Q: The target is an ATPase from Chitinophagaceae, possibly a single domain of it.

Target sequence: MKHNTQLKIALGVASVHTETSMWRYKAPKGEQGTQIDLLIDRQDLCINICEMKFSIDEFVISKSYATELENKLKVFRSNTGTRKTIFLTMVTTYGVKSIKNYPGLIQQEVKMDALFK

Starting minibinder: SIEEARRALAREAYEVAIAAVRSGNERLEREFKPVMTDLLRSLLSDLSPEEDRRRRERIARRLESILRRARA

A: All structures and changes in binding here come from a computer model's assessment of predicted interfaces, not from measurement.

Q: The starting design is the baseline. What does E3→Q + M36→Q do to the binder?

A: It ranks far lower, with no reliable pose. In the baseline, E3 on helix 1 rests against the target's M1, and M36 on helix 2 against its F54. A polar amide may suit that aromatic ring less than methionine does, though either change could be responsible.

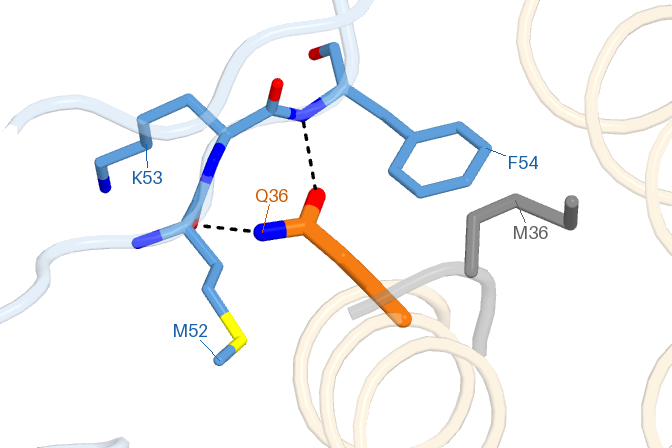
M36→Q near the target's M52, K53 and F54, with the old side chain gray, the new one orange and target residues blue. Dashes in these pictures mark polar contacts in a single prediction; the description keeps to bonds found in a majority of the models.

Q: What about E3→T + L40→E?

A: The pair is expected to hurt badly, and the model cannot place the binder with confidence. Threonine shortens the side chain beside the target's M1. L40, on helix 2, lies against the target's M52 and M112, where burying a charge would probably be costly.

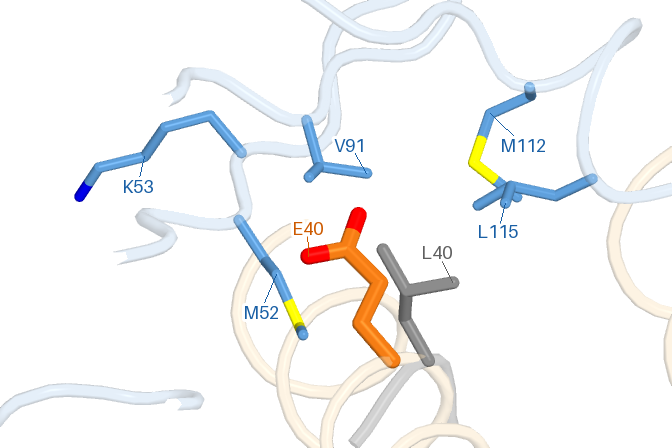
L40→E, overlaid on the baseline pose, with the target's M52, V91, M112 and L115.

Q: And A10→Y + R22→W?

A: This ranks lower, and its docking is uncertain. Both positions are on helix 1, where A10 sits against the target's F116 and R22 hydrogen-bonds to the backbone of its I56. Tyrosine may crowd the first spot, and tryptophan may not reproduce the bond at the second.

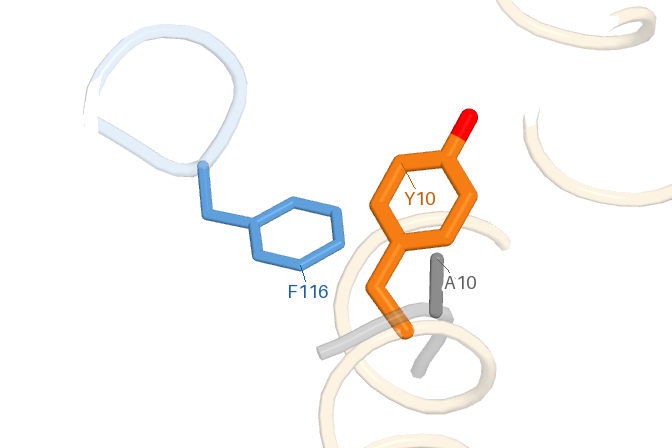
A10→Y beside the target's F116, overlaid on the baseline pose.

Q: How does R6→M + R41→L fare?

A: It is predicted to be damaging, with no dependable pose. R6 on helix 1 hydrogen-bonds to the target's H3, and R41 on helix 2 forms a salt bridge with its D37. The nonpolar replacements cannot keep those bonds, but that does not establish that either bond is essential.

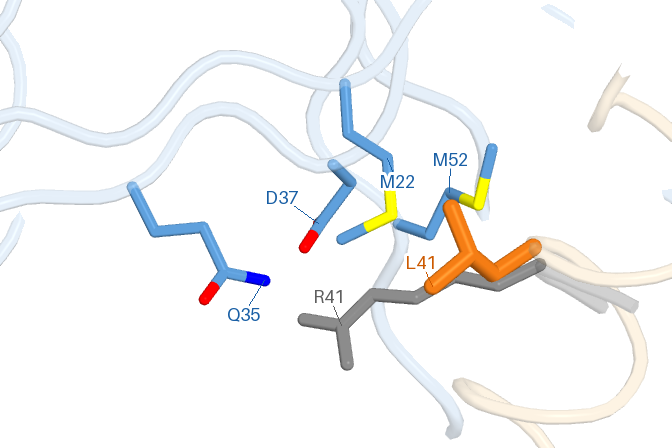
R41→L, placed on the baseline pose, near the target's M22, Q35, D37 and M52.

Q: What happens with R7→A + R11→L?

A: The design ranks lower and has no clear placement. These helix 1 arginines hydrogen-bond to the target's backbone, R7 at K117 and R11 at F116, which R11 also leans against. Alanine and leucine side chains cannot donate hydrogen bonds, which may loosen the hold on the target's C-terminus.

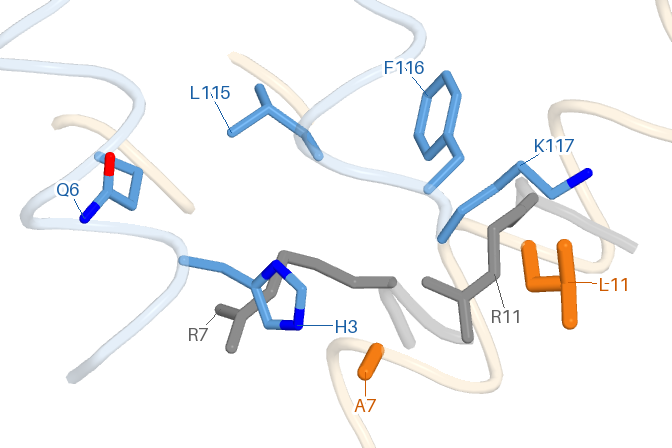
R7→A + R11→L with the target's H3, L115, F116 and K117.

Q: And R11→K + L40→Y?

A: These are expected to hurt, and the pose is unresolved. Lysine keeps the charge near the target's F116 but has fewer ways to hydrogen-bond. Tyrosine brings a polar hydroxyl toward the target's M52 and M112, where it might lack a partner.

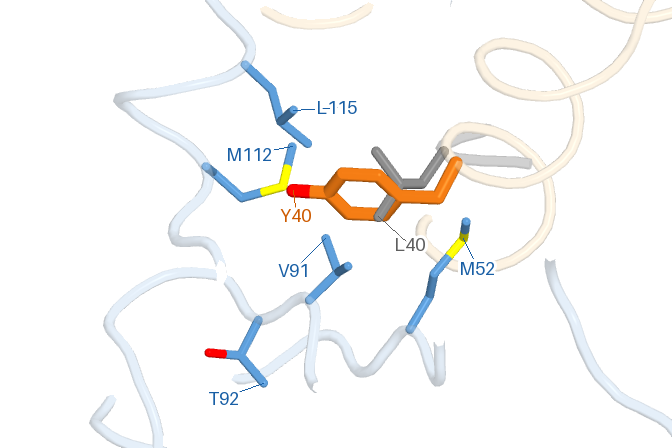
L40→Y, set on the baseline pose, among the target's M52, V91, M112 and L115.

Q: What does Y14→F + E29→K give?

A: A lower rank, without a trustworthy pose. Y14 on helix 1 nestles among the target's F54, M112 and F116, and phenylalanine removes only its hydroxyl. E29 on helix 2 hydrogen-bonds to the target's S55 and I56 backbone, so swapping an acceptor for a positively charged donor looks like the greater disturbance.

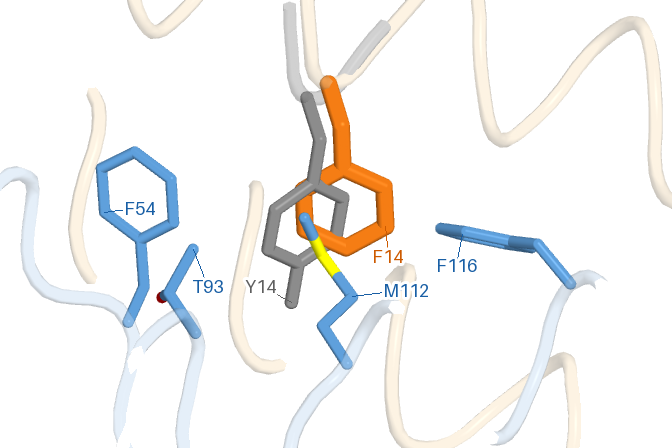
Y14→F with the target's F54, T93, M112 and F116.

Q: How about A17→S + L40→V?

A: The model predicts a damaging effect and finds no convincing placement. Serine adds polarity where A17, on helix 1, touches the target's F54. Valine is shorter than leucine and less suited to a helix, and may fall short of the target's M52 and M112.

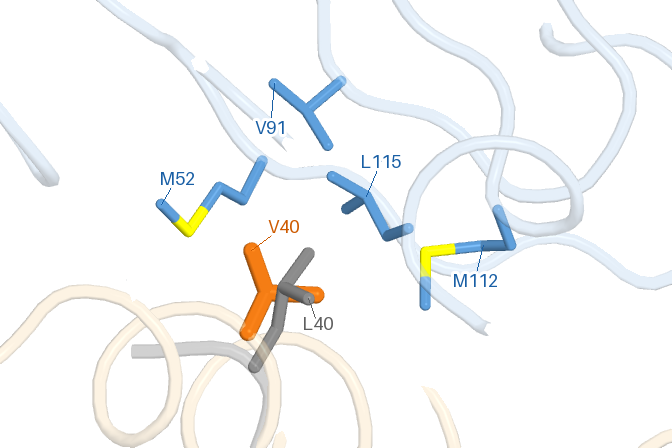
L40→V, superimposed on the baseline pose, with the target's M52, V91, M112 and L115.

Q: Next, R11→Y + K33→W?

A: It ranks much lower, with the binder's position in doubt. Tyrosine replaces the arginine bonded to the target's F116 backbone, while K33 on helix 2 only grazes the target's F54. The rigid rings may fit poorly, but the baseline contacts don't explain so large a drop.

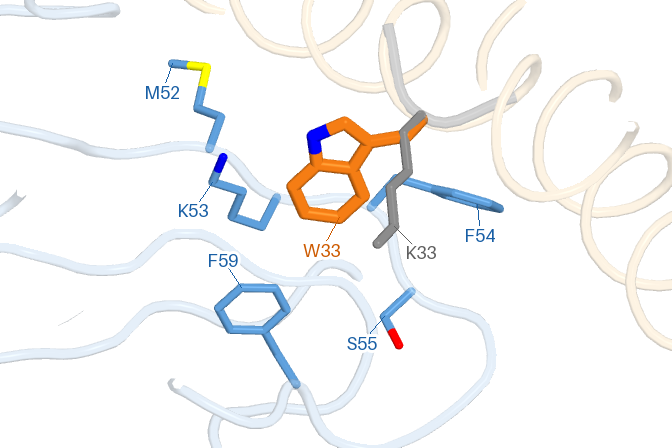
K33→W, placed on the baseline pose, near the target's M52, K53, F54 and S55.

Q: What is predicted for V21→W + M36→L?

A: The pair is expected to hurt severely, and no credible pose emerges. V21 on helix 1 meets the target's I56, where there may be no room for tryptophan. Leucine keeps position 36 hydrophobic, but its branched shape may fit the target's F54 less well than flexible methionine.

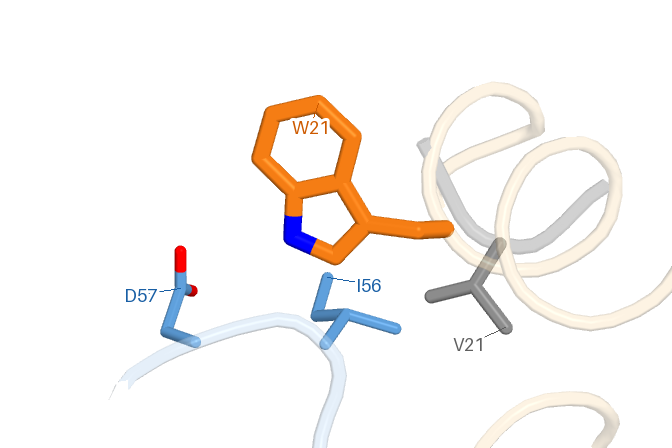
V21→W by the target's I56 and D57, overlaid on the baseline pose.

Q: And F32→V + K33→F?

A: This is predicted to be very damaging, again with uncertain docking. F32 on helix 2 lies against the target's F54. Moving the aromatic ring along by one residue turns it about a hundred degrees around the helix, so it probably cannot stand in for the original.

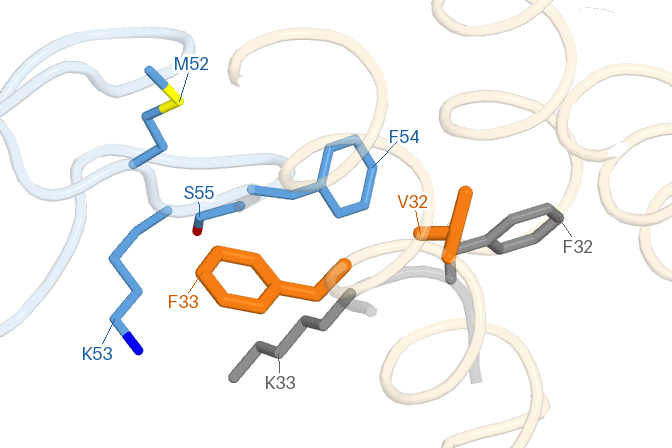
F32→V + K33→F, set on the baseline pose, with the target's M52, K53, F54 and S55.

Q: What about R11→N + L40→V?

A: It ranks far lower and cannot be placed reliably. Both side chains get shorter, so asparagine may miss the target's F116 backbone and valine its M52 and M112. Valine has now appeared here in two lower-ranked designs, though never alone.

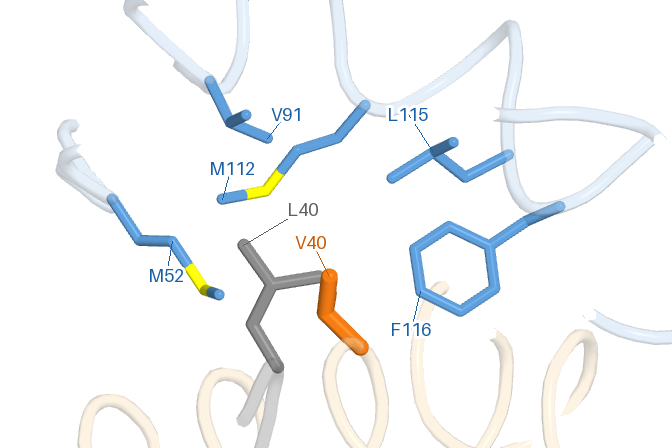
L40→V with the target's M52, V91, M112, L115 and F116.

Q: How does R6→G + Y14→F do?

A: It is expected to hurt. F14 keeps tyrosine's contacts with the target's F54, M112 and F116, but G6 loses the hydrogen bond to the target's H3 and hardly reaches it. Elsewhere, the binder's R7 loses its bond to K117 and its A17 and E29 slip off F54, while its R41 gains contact with M52. Glycine, which also tends to destabilize helices, is the likelier cause.

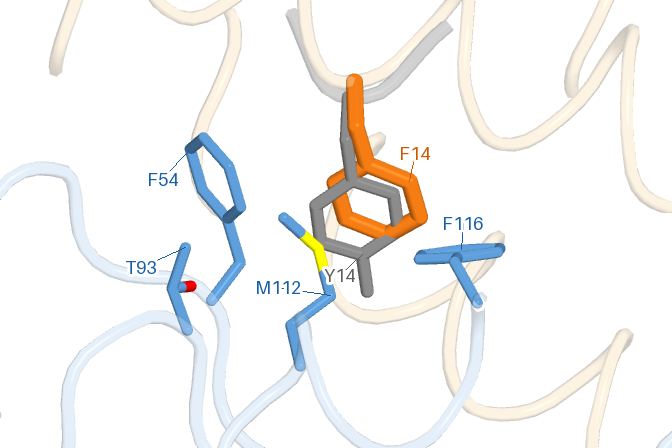
Y14→F amid the target's F54, T93, M112 and F116.

Q: And L40→F + R41→T?

A: This ranks far higher and becomes the baseline. The pose shifts, and position 40 trades the target's M52 and M112 for its L7, L38, V91 and L115, a hydrophobic pocket that seems well suited to a large nonpolar ring. T41 gives up the salt bridge to the target's D37 and only brushes its T20 and L38.

On helix 1, A10 gains the target's L115, and Y14 leaves the target's F54 for its T93 and Y94. The binder's R7 and R11 lose their bonds to the target's backbone. Better hydrophobic packing plausibly outweighs the lost polar bonds, although the two changes cannot be credited separately.

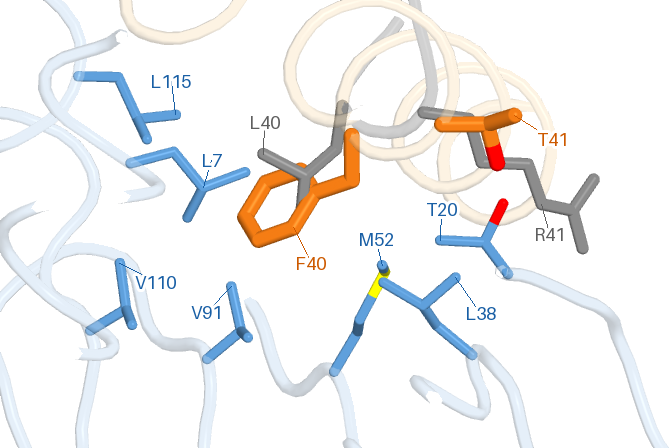
L40→F + R41→T near the target's L7, T20, L38, V91 and L115, with the old binder superimposed on the new pose.

Q: With F40 and T41 carried forward, what does R11→K + T41→A do?

A: It is predicted to be highly damaging. Locally little differs: K11 still rests on the target's F116, and A41 still skims its T20 and L38. However, the binder's A10, Y14 and A17 lose the target's L115, Y94 and M112, respectively. Helix 1 seems less well seated, for reasons the local contacts don't reveal.

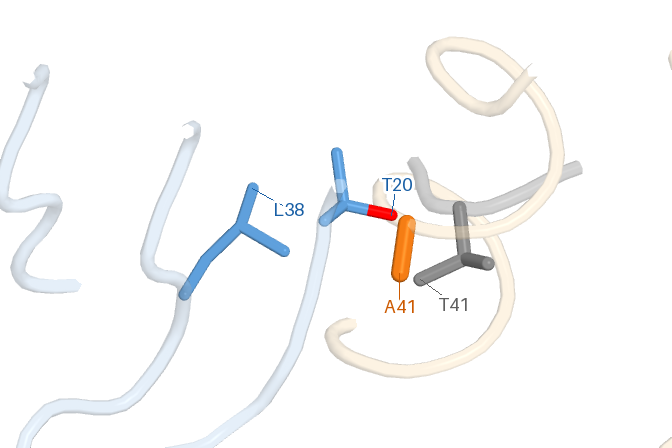
T41→A beside the target's T20 and L38.

Q: What about K33→R + D46→S?

A: That ranks lower. In this baseline, K33 lies along the target's M52, bonds to its backbone and forms a salt bridge with the target's D37, despite the like charge of K53 nearby. R33 instead bonds to the target's F54 backbone. In the binder's loop, D46 has no steady partner and S46 just grazes the target's H3.

The pose moves, bringing the binder's Y14 and I18 onto F54, but A10, Y14 and A17 lose the same partners as in the previous trial. Keeping the charge is apparently not enough to keep the fit.

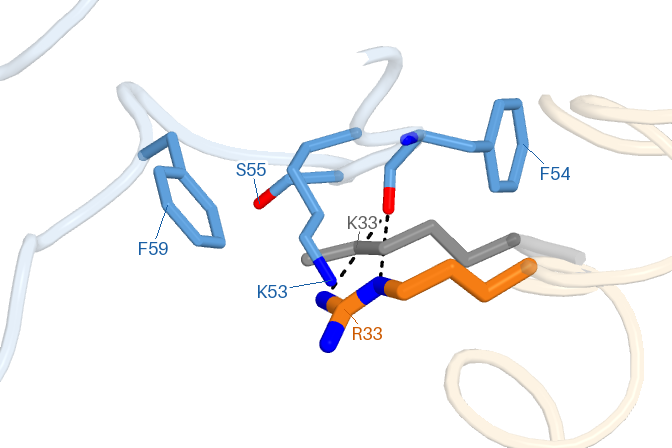
K33→R near the target's K53, F54 and S55, with the old binder superimposed on the new pose.

Q: And V21→A + P34→S?

A: The pair is predicted to be advantageous and becomes the baseline. A21 keeps valine's contacts with the target's S55 and I56 but no longer reaches F54. Position 34, on helix 2, has no steady target contact before or after, and the binder's T37 loses a hydrogen bond to the target's D37 backbone. Contacts therefore don't explain the gain. Alanine suits a helix better than valine, and removing proline may relieve strain, so the benefit could lie within the binder.

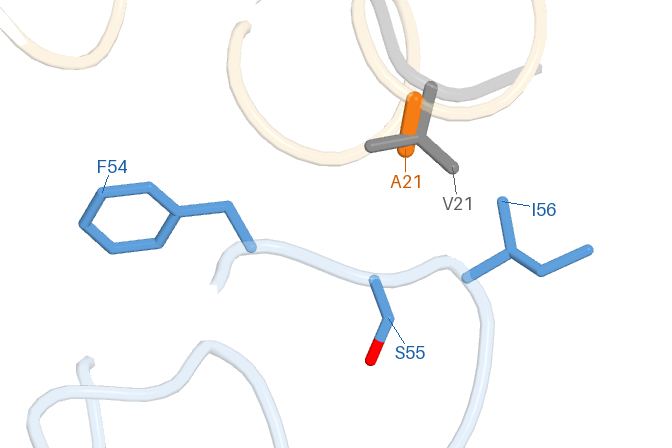
V21→A with the target's F54, S55 and I56.

Q: Keeping A21 and S34 as well, how does R6→K + L44→K fare?

A: It is expected to hurt greatly, and the pose shifts. L44 on helix 2 sits against the target's L7, T20 and I40, whereas K44 hydrogen-bonds to its N4, Q6 and K117. Position 6 leaves the target's T5 and only skims F116 and K117. The binder's R7 and R11 lose F116 and its A10 loses L115, although its A13 gains F116 and its Y14 bonds to D113. The new polar bonds probably fail to repay the lost hydrophobic packing.

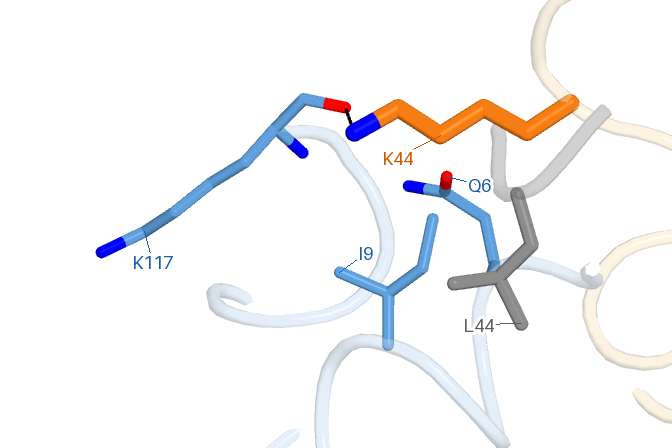
L44→K near the target's Q6, I9 and K117, with the old binder overlaid on the new pose.

Q: What does R7→W + F32→V do?

A: It ranks far lower. W7 keeps arginine's contact with the target's F116, adds L115 and bonds to H3, while V32 still touches the target's F54 with a smaller surface. Despite some new contacts along helix 1, the binder's A10, Y14 and A17 again lose L115, Y94 and M112. The bulky tryptophan may displace that helix, or valine may support it less well.

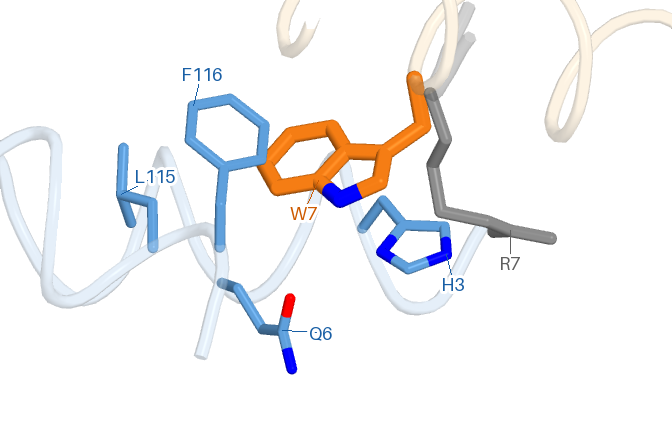
R7→W with the target's H3, Q6, L115 and F116, the old binder overlaid on the new pose.

Q: Which design is best overall?

A: The one carrying V21→A + P34→S + L40→F + R41→T, which ranks far higher than the start and has a confidently predicted interface.

Final sequence: SIEEARRALAREAYEVAIAAARSGNERLEREFKSVMTDLFTSLLSDLSPEEDRRRRERIARRLESILRRARA

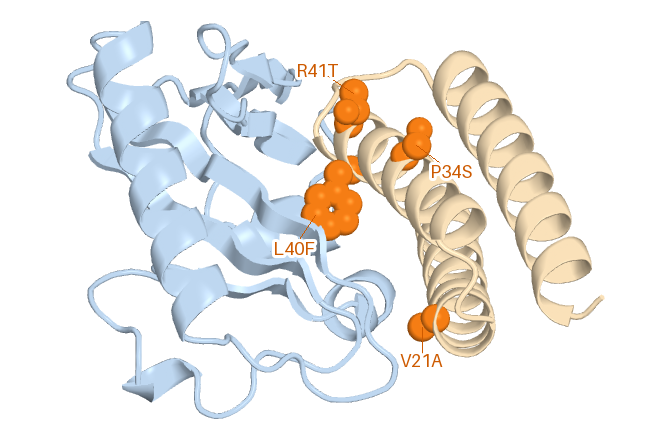
The final complex, with the target pale blue, the binder pale orange and side chains that differ from the start as orange spheres.

Q: What does this target want from a binder?

A: The predictions favor a mostly hydrophobic face across two helices. On helix 2, that means phenylalanine at 40 for the pocket formed by the target's L7, L38, M52, V91 and L115, leucines at 43 and 44 against its L7, and F32 and M36 over its F54. Lysine at 33 pairs with the target's D37, while the best design has threonine at 41 and no proline at 34.

On helix 1, they favor an aromatic ring at 14 among the target's T93, Y94, M112 and F116, isoleucine at 18 against its Y94, and small residues at 10, 17 and 21. Arginines at 7 and 11 flank the target's F116.

The predictions argue against charge at 40 or 44, shrinking 32 or 40, bulky rings at 7, 10 or 21, and anything that pulls helix 1 off the target's L115, Y94 and M112. Because every trial pairs two changes, these preferences for individual positions remain inferences.